The target, an arabinan endo-1,5-alpha-L-arabinosidase from Eurotiales, or possibly one domain of it: MSKPLLAAAAALSIQSTLAIPHRVLDTNFPDPSLIKTHDGFYSFATSGNGVNAQIAFSSDFTTWELQKGKDALPGPFPEWVAEKPSIWAPDVAELDDGSFVMYFSATAKGNSSKHCVGTATARSVTGPYTPNDKPLACPIEKGGAIDPAGFNDGGKRYVVYKVDGNSLNKKGSTHPTPLMLQPVKSDGVTPDGEAIQLLDRDSNDGPLIEAPSLAKGKDGTYYLSFSSNMYNTKKYDVSYATAKNIKGPWTKASDPNAPLLKSGDSAEDGKLAGPGGSSFVEGGKGKILFHAFRNGEDMKQGRAVWAADIVLDGGKIRIS

The starting design, a 63-residue minibinder: MDVKDLVDWVKDFYEMTKNQDALKLLSKVYKMLKDNDGKLSEEDLDDSFSEFFQIYYKAKLEE

Computed backbone of the complex, before any changes:
């Protein structure tokens, strides 16, 4: 047997028998989104490695390659975006006509301590994406909005996002961080009614929740993953809630079923530290990407990417 | 959200990041508690949370 064939067989065997996450990108690639296309899988991440919206590709979900120097969202940016923006947590969906929409967080013009959620479109999954001249969600008075993720529920399209209440700098306010559901039309960009609150932090979540992602199981149960606590601490996690209807009521999963991922959990080469920012696969089933501390102990070398297969069954998520 | 939450979250953030503004905030909160018989006014508590979240956001933006 050739060396490459033996190595590939060994890798596949290990993954299928261990039911644990595997590190797939060893570079700073935070908030990895996940889309399946006809040619494989793409991930998009927060600004880094010299670009606004990072891109990675895998044909098999196992071997991933950073698309070095390729920027999915190169600009120019419209008037609502700050001149030198931070672009966070891009998420991509395929539209019915085979084009693509990206949802992204961008530093708001005139409010450098806050972000708004925008939309951008492209003909190719890798872009370049052209940002629209109006944001999708820009609740500046509530702290702004970040971490958008698209969801297609049998032809009905939604964007879930976090209201970034922890970014408020005003006295006398609580700092709610609700996860909101914005229905959108089939074009993926036009609002179709009012946004609805799905979930917010409680005392078990620490100071905030963020990084929402939606999936639906075969039994019709909806799953909303999110991260609790601060992204740069070991208390960061991947938690989730379930609902029978996408609009709710939503019930948070608890011990022993949640968090799904936390510091100290096993991965291919050691224990995870600060896992979070998880995305269910768009256009497919049974897969997630998430980030954790690249070093395994602290944030100094950024957040690398892990992948896992999952099962959504009976209101529970299991790493498979 | 109460003063125990504030102290715990600022300590966790400092322990992981070594952010000097977080350390300064923690020191200010301990001084206020010492000066006020273990209590913070509603205004001082709210100001301290707002300052912490500003420190948090700035660190995130600089990442």
């Amino acid at each position: 047997m050739s060396k490459p064939l033996l190595a590939a067989a060994a890798a596949l065997s290990i993954q299928s028998t261990l039911a644990i996450p595997h590190r797939v990108l060893d570079t700073n690639f935070p908030d990895p989104s996940l889309i399946k296309t006809h040619d494989g899988f793409y991930s998009f991440a927060t600004s880094g490695n010299g670009v606004n919206a990072q891109i990675a590709f895998s044909s098999d979900f196992t071997t991933w390659e950073l698309q070095k120097g390729k920027d999915a969202l190169p600009g120019p940016f419209p008037e609502w975006v700050a001149e030198k923006p931070s672009i966070w947590a891009p998420d991509v969906a395929e539209l019915d006509d085979g084009s693509f929409v990206m949802y992204f967080s961008a530093t708001a013009k005139g409010n450098s301590s806050k972000h708004c959620v925008g939309t951008a479109t492209a003909r190719s999954v890798t872009g370049p994406y052209t940002p629209n001249d109006k944001p999708l969600a820009c609740p500046i008075e509530k702290g702004g909005a970040i971490d958008p993720a698209g969801f297609n529920d049998g032809g009905k399209r939604y964007v879930v996002y976090k209201v970034d209440g922890n970014s408020l700098n005003k006295k006398g306010s609580t700092h709610p961080t609700p996860l909101m559901l914005q229905p959108v039309k089939s074009d993926g960009v036009t609002p179709d009614g009012e946004a609805i609150q799905l979930l917010d932090r409680d005392s078990n979540d620490g100071p905030l929740i963020e990084a929402p992602s939606l999936a639906k199981g075969k039994d019709g149960t909806y799953y909303l993953s999110f991260s609790s606590n601060m992204y740069n601490t070991k208390k960061y996690d991947v938690s989730y809630a379930t609902a029978k209807n996408i609009k709710g009521p939503w019930t948070k999963a608890s011990d022993p079923n949640a968090p799904l991922l936390k510091s100290g959990d096993s991965a291919e080469d050691g224990k995870l530290a600060g896992p979070g920012g998880s995305s269910f696969v768009e256009g497919g089933k049974g897969k997630i990407l998430f980030h954790a501390f690249r070093n395994g102990e602290d944030m100094k070398q950024g957040r690398a990417v892990w992948a896992a297969d999952i099962v959504l069954d009976g209101g529970k998520i299991r790493i498979s | 959200m109460d003063v125990k939450d504030l102290v715990d979250w600022v300590k966790d953030f400092y322990e992981m990041t070594k952010n000097q503004d977080a350390l300064k905030l923690l020191s200010k909160v301990y001084k206020m508690l010492k000066d006020n018989d273990g209590k913070l006014s509603e205004e001082d508590l709210d100001d301290s949370f707002s300052e912490f979240f500003q420190i948090y956001y700035k660190a995130k933006l600089e990442e």

The site consisted mostly of target loops. The binder's first helix lay against Pro207 and the stretch from Met230 to Lys235, while its third helix reached Trp88, Ser113, Glu210, Tyr231 and the region from Asn166 to Gly172. All structures and outcomes here were computational predictions, and none was measured.

The first step combined D8E and D12A, and the modelled interface improved. In the binder's first helix, Asp8 had made no steady contact, whereas the longer Glu8 took over Asp12's salt bridge to the target's Lys235. Ala12 nestled against Thr233 and Lys235, and the binder's Trp9 gained contact with Met230. Moving the charge one turn along the helix may have allowed a closer fit, though neither mutation was tested alone. Both entered the working design.

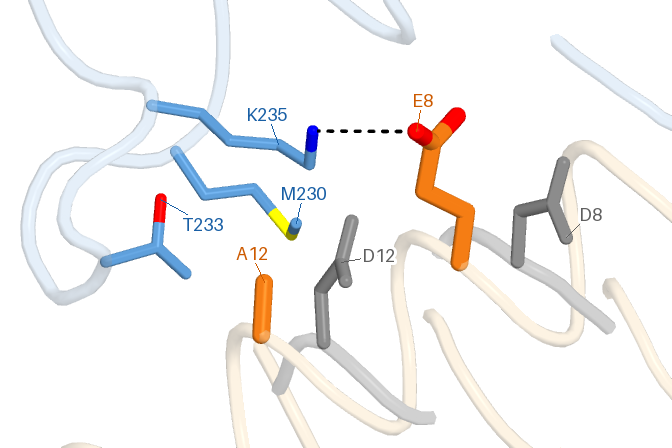
D8E and D12A beside the target's Met230, Thr233 and Lys235, with old side chains gray, new ones orange and target residues blue. Each close-up shows one of several predicted models, with close polar atoms joined by dashes; a bond that most other predictions lack is treated as absent in the text.

With W9D and M16I, also in the first helix, the modelled interface deteriorated sharply, and the binder could not be placed reliably. Trp9 had covered the target's Gly206, Pro207, Met230 and Lys235, a largely nonpolar patch that a small, charged aspartate would probably suit poorly. Met16 had reached Phe293, Asn232 to Lys234 and Gly296 to Asp298. Either change could have been responsible, and both were dropped.

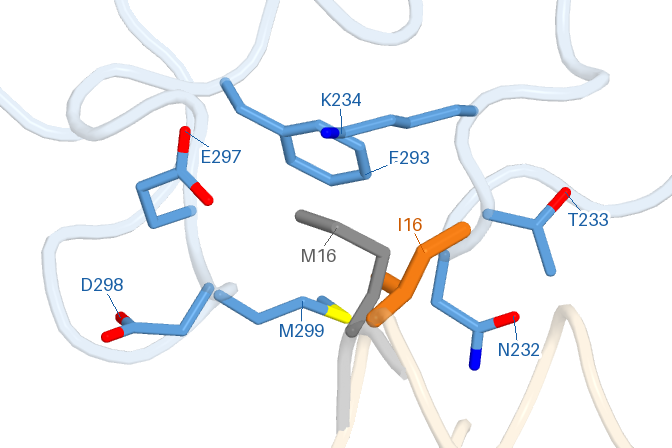
M16I, laid onto the earlier design's pose, near the target's Asn232, Lys234 and Phe293.

Pairing M1L with W9V also brought a large deterioration and left the binding position uncertain. The binder's terminal Met1 had rested on the target's Ser173 and Thr174. Both replacements were hydrophobic, but valine has far less surface than tryptophan, so position 9 may have needed size too. The working design stood.

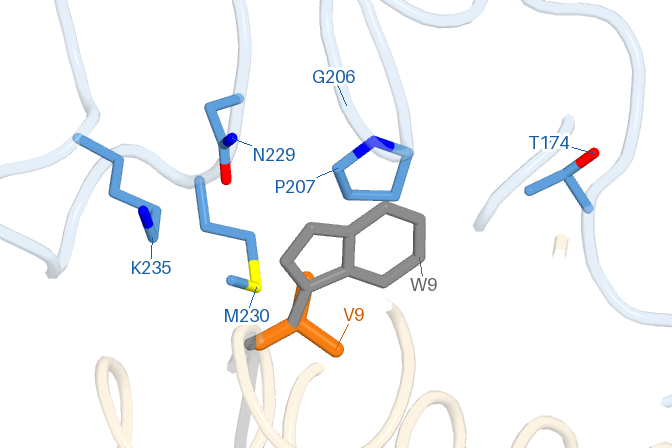
W9V, laid onto the earlier design's pose, near the target's Gly206, Pro207 and Met230.

Next came S50E and L61Y in the third helix, and the modelled interface became much worse, with no dependable placement. Ser50 had only grazed the target's Lys170, while Leu61 had sat against Trp88 and Ser113. A bulkier tyrosine might have crowded that spot, although the new glutamate could also have contributed. Neither was kept.

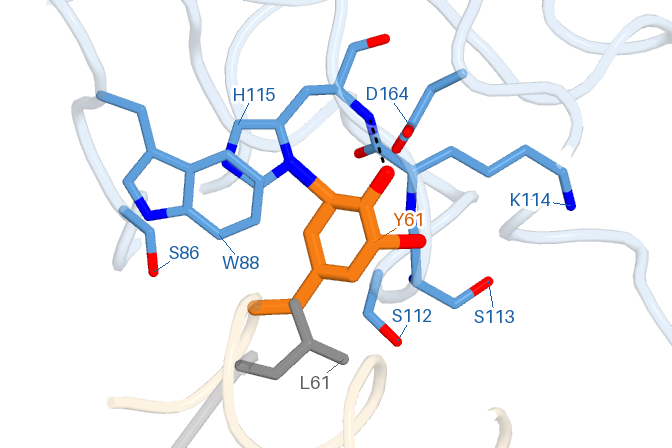
L61Y near the target's Trp88, Ser112 and Ser113.

Y56L with Y57H caused a steep deterioration, leaving no trustworthy model of the complex. The binder's Tyr56 had lain across the target's Leu208, Met230, Tyr231 and Asn232. Tyr57 had touched Ser167 and hydrogen-bonded to Asp164 and the Ser113 backbone. The smaller replacements presumably could not reproduce this mix of broad contact and polar reach, and both tyrosines stayed.

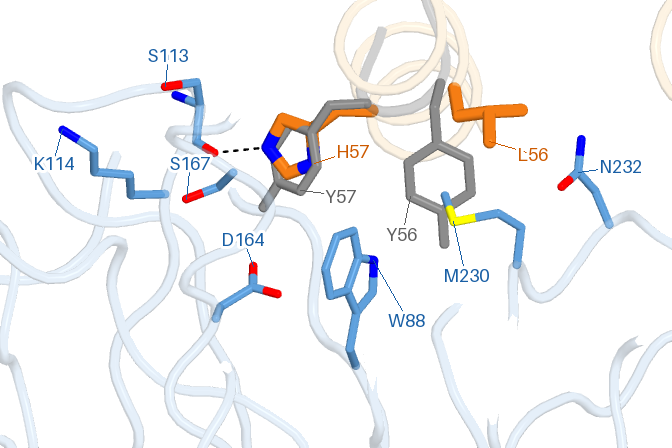
Y56L and Y57H with the target's Trp88, Ser113, Asp164 and Met230.

Under M16I and K60Y, the modelled interface deteriorated greatly, and no credible arrangement emerged. The binder's Lys60 had lain against the target's Trp88 and Tyr231 and formed a salt bridge with Glu210, despite the like charge of Lys162 nearby. Tyrosine could not supply that bridge, a plausible cost, but Met16's contacts around Phe293 were also at stake. The pair was discarded.

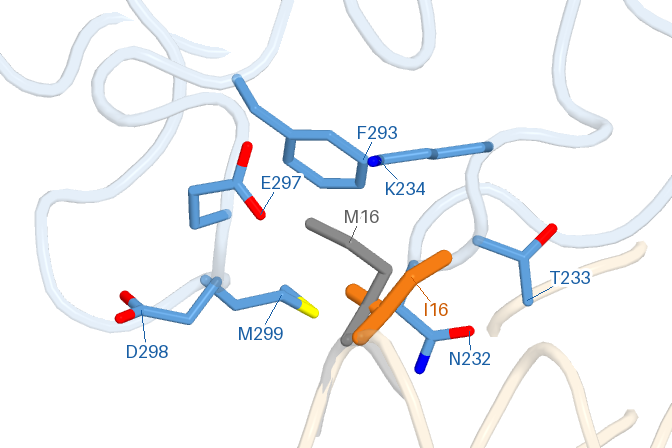
M16I, laid onto the earlier design's pose, near the target's Thr233, Phe293 and Met299.

The following step introduced W9N and M16Y; the modelled interface deteriorated heavily and the binder's position was again unresolved. Asparagine offered little to cover the target's Pro207 and Met230, and a rigid tyrosine may have fitted badly where methionine had lain by Phe293. The working design kept Trp9, which each variant at that position had replaced with something smaller.

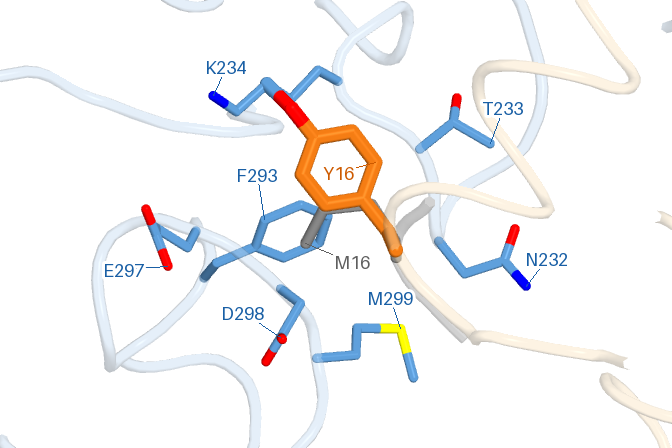
M16Y among the target's Asn232, Lys234, Phe293 and Asp298.

With F49S and E63Q, the modelled interface improved. In the third helix, Phe49 had leaned on the target's Ser173; Ser49 kept that contact and added a hydrogen bond to its backbone. At the binder's tip, Gln63 hydrogen-bonded to Arg303, replacing Glu63's salt bridge and giving up its contacts with Tyr231. A small polar residue may have suited the Ser173 loop, but the contacts did not clearly explain the net gain. Both mutations were carried forward.

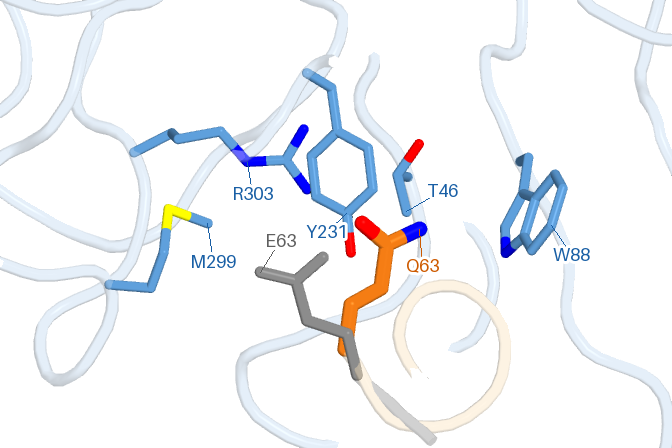
E63Q near the target's Tyr231, Met299 and Arg303.

M16I together with Y30E improved the modelled interface, and both joined the working design. Ile16 retained contact with the target's Asn232, Thr233, Lys234, Phe293 and Asp298, but lost Glu297 and Met16's backbone hydrogen bond to Met299. Position 30, in the second helix, had no steady target contact before or after. The binder's Tyr57 regained contact with Asp164, including a hydrogen bond, while Ser49 lost its bond to Ser173. The source of the gain was unclear. Still, isoleucine was tolerated here, which suggested that W9D and K60Y had driven the earlier losses, albeit in a different background.

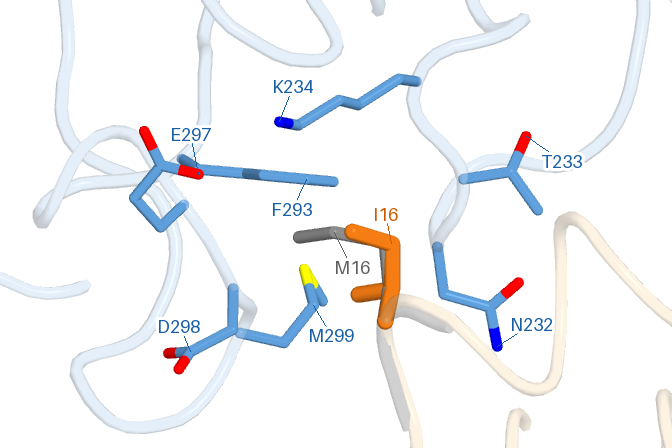
M16I beside the target's Asn232, Thr233, Lys234 and Phe293.

After D46P and L61Y, the modelled interface was far poorer, with no reliable placement. The binder's Asp46 had touched the target's Gly172 and hydrogen-bonded to Ser173; proline lacks that polar side chain and can disturb a helix. Tyrosine at 61 had now appeared in two large losses, consistent with crowding at Trp88 and Ser113 but never tested alone. The working design was unchanged.

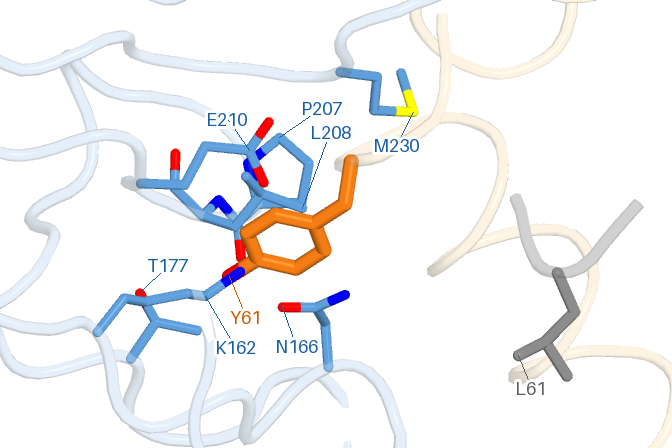
L61Y, laid onto the earlier design's pose, with the target's Lys162, Asn166, Leu208 and Glu210.

L45M and Y57E, both in the third helix, made the modelled interface deteriorate markedly. Leu45 had only brushed the target's Ser173, and Met45 made no steady contact. Glu57 still touched Ser167 and hydrogen-bonded to Asn166, but it lost the tyrosine's contacts with Trp88 and Ser113 and put a negative charge beside Asp164, formerly a hydrogen-bond partner. Repulsion and lost packing probably outweighed a new salt bridge from the binder's Lys60 to Asp164. Neither mutation was retained.

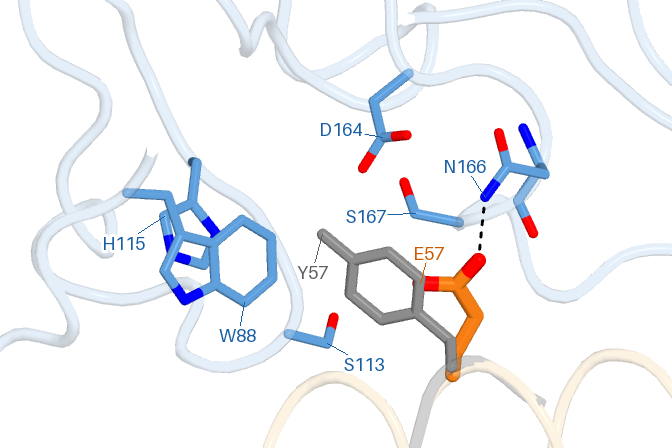
Y57E near the target's Trp88, Ser113, Asp164 and Asn166.

Another step joined F13N to Y56Q, and the modelled interface deteriorated so far that the binder had no convincing position. The binder's Phe13 had contacted the target's Asn232, and Tyr56 had covered Leu208, Met230 and Tyr231. Replacing both rings with amides probably removed needed nonpolar surface, and the pair was set aside.

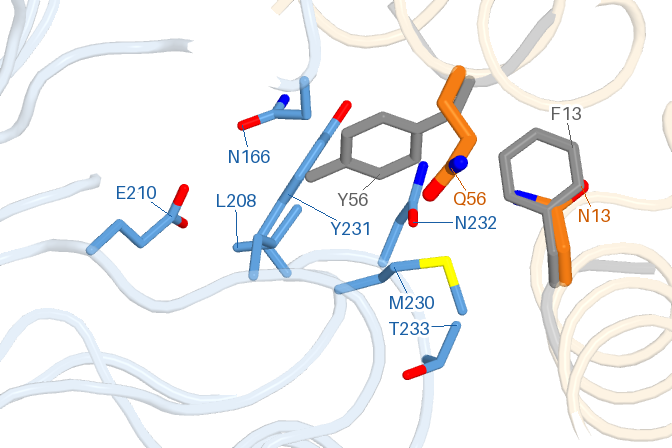
F13N and Y56Q, laid onto the earlier design's pose, near the target's Leu208, Met230, Tyr231 and Asn232.

F13E with Y56L likewise produced a severe deterioration and no dependable complex. Leucine kept binder position 56 hydrophobic, but may have been too small to span the target's Leu208, Met230 and Tyr231. Glutamate at 13 put a charge where a ring had met Asn232, which could equally have mattered. The working design kept both aromatics.

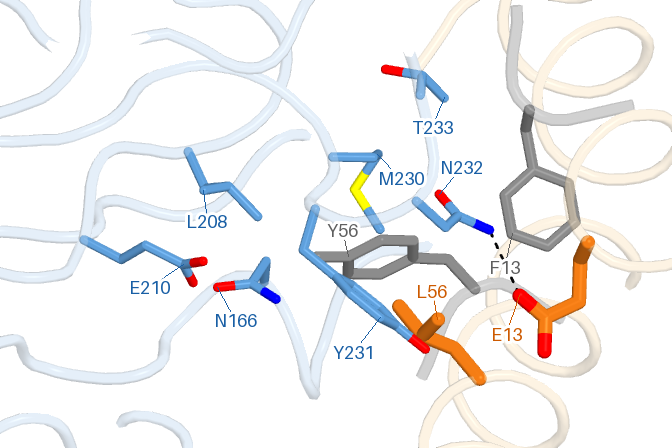
F13E and Y56L near the target's Leu208, Met230, Tyr231 and Asn232.

With S49D and F53L, the modelled interface deteriorated substantially and the binder adopted a different pose. Its Ser49 had touched the target's Ser173, and Phe53 had rested on Thr174 and Pro207; neither replacement made steady contact. Losing the ring against proline or adding a charge by the loop may have unseated the third helix. Both mutations were dropped.

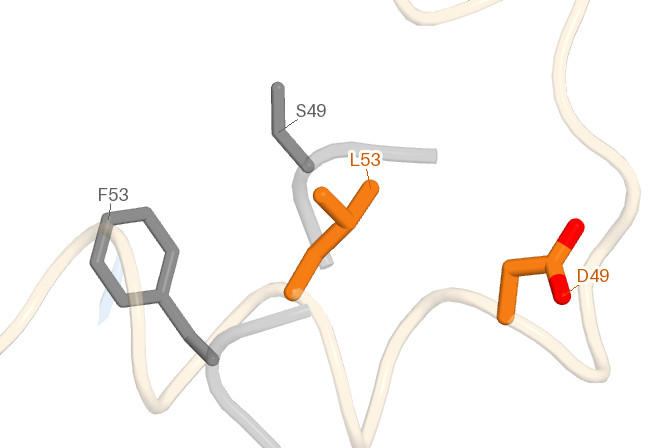
S49D and F53L, with the old binder laid onto the new pose and no target residue close enough to be drawn.

The best design overall carried D8E, D12A, M16I, Y30E, F49S and E63Q, and its confidently modelled interface was much improved over the start: MDVKDLVEWVKAFYEITKNQDALKLLSKVEKMLKDNDGKLSEEDLDDSSSEFFQIYYKAKLEQ

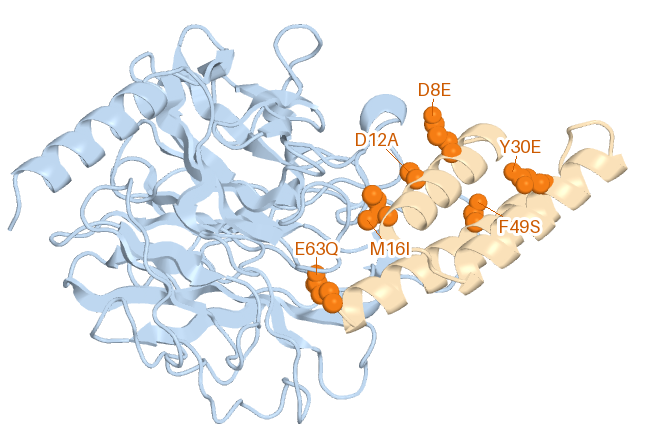
The whole final complex, with the target pale blue, the binder pale orange and side chains that differ from the start as orange spheres.

For this target, the predictions favored a binder with an aromatic core: Trp9 and Phe53 over the target's Pro207, Phe13 against Asn232, and Tyr56 across Leu208, Met230 and Tyr231. Alongside these, they favored Tyr57 bonding to Asp164, Lys60 pairing with Glu210, and a modestly sized Leu61 against Trp88. In the first helix, the preferred combination was an acid at 8 reaching Lys235, a small residue at 12, and isoleucine or methionine at 16 by Phe293. Polar residues suited the edges, with Asp46 and Ser49 by Ser173 and Gln63 by Arg303.

The predictions argued against shrinking the core aromatics or making them polar, placing an acid beside Asp164, removing the charge at 60, putting tyrosine at 16 or 61, and introducing proline at 46. Because every mutation came paired with another, these preferences for individual positions remained inferences.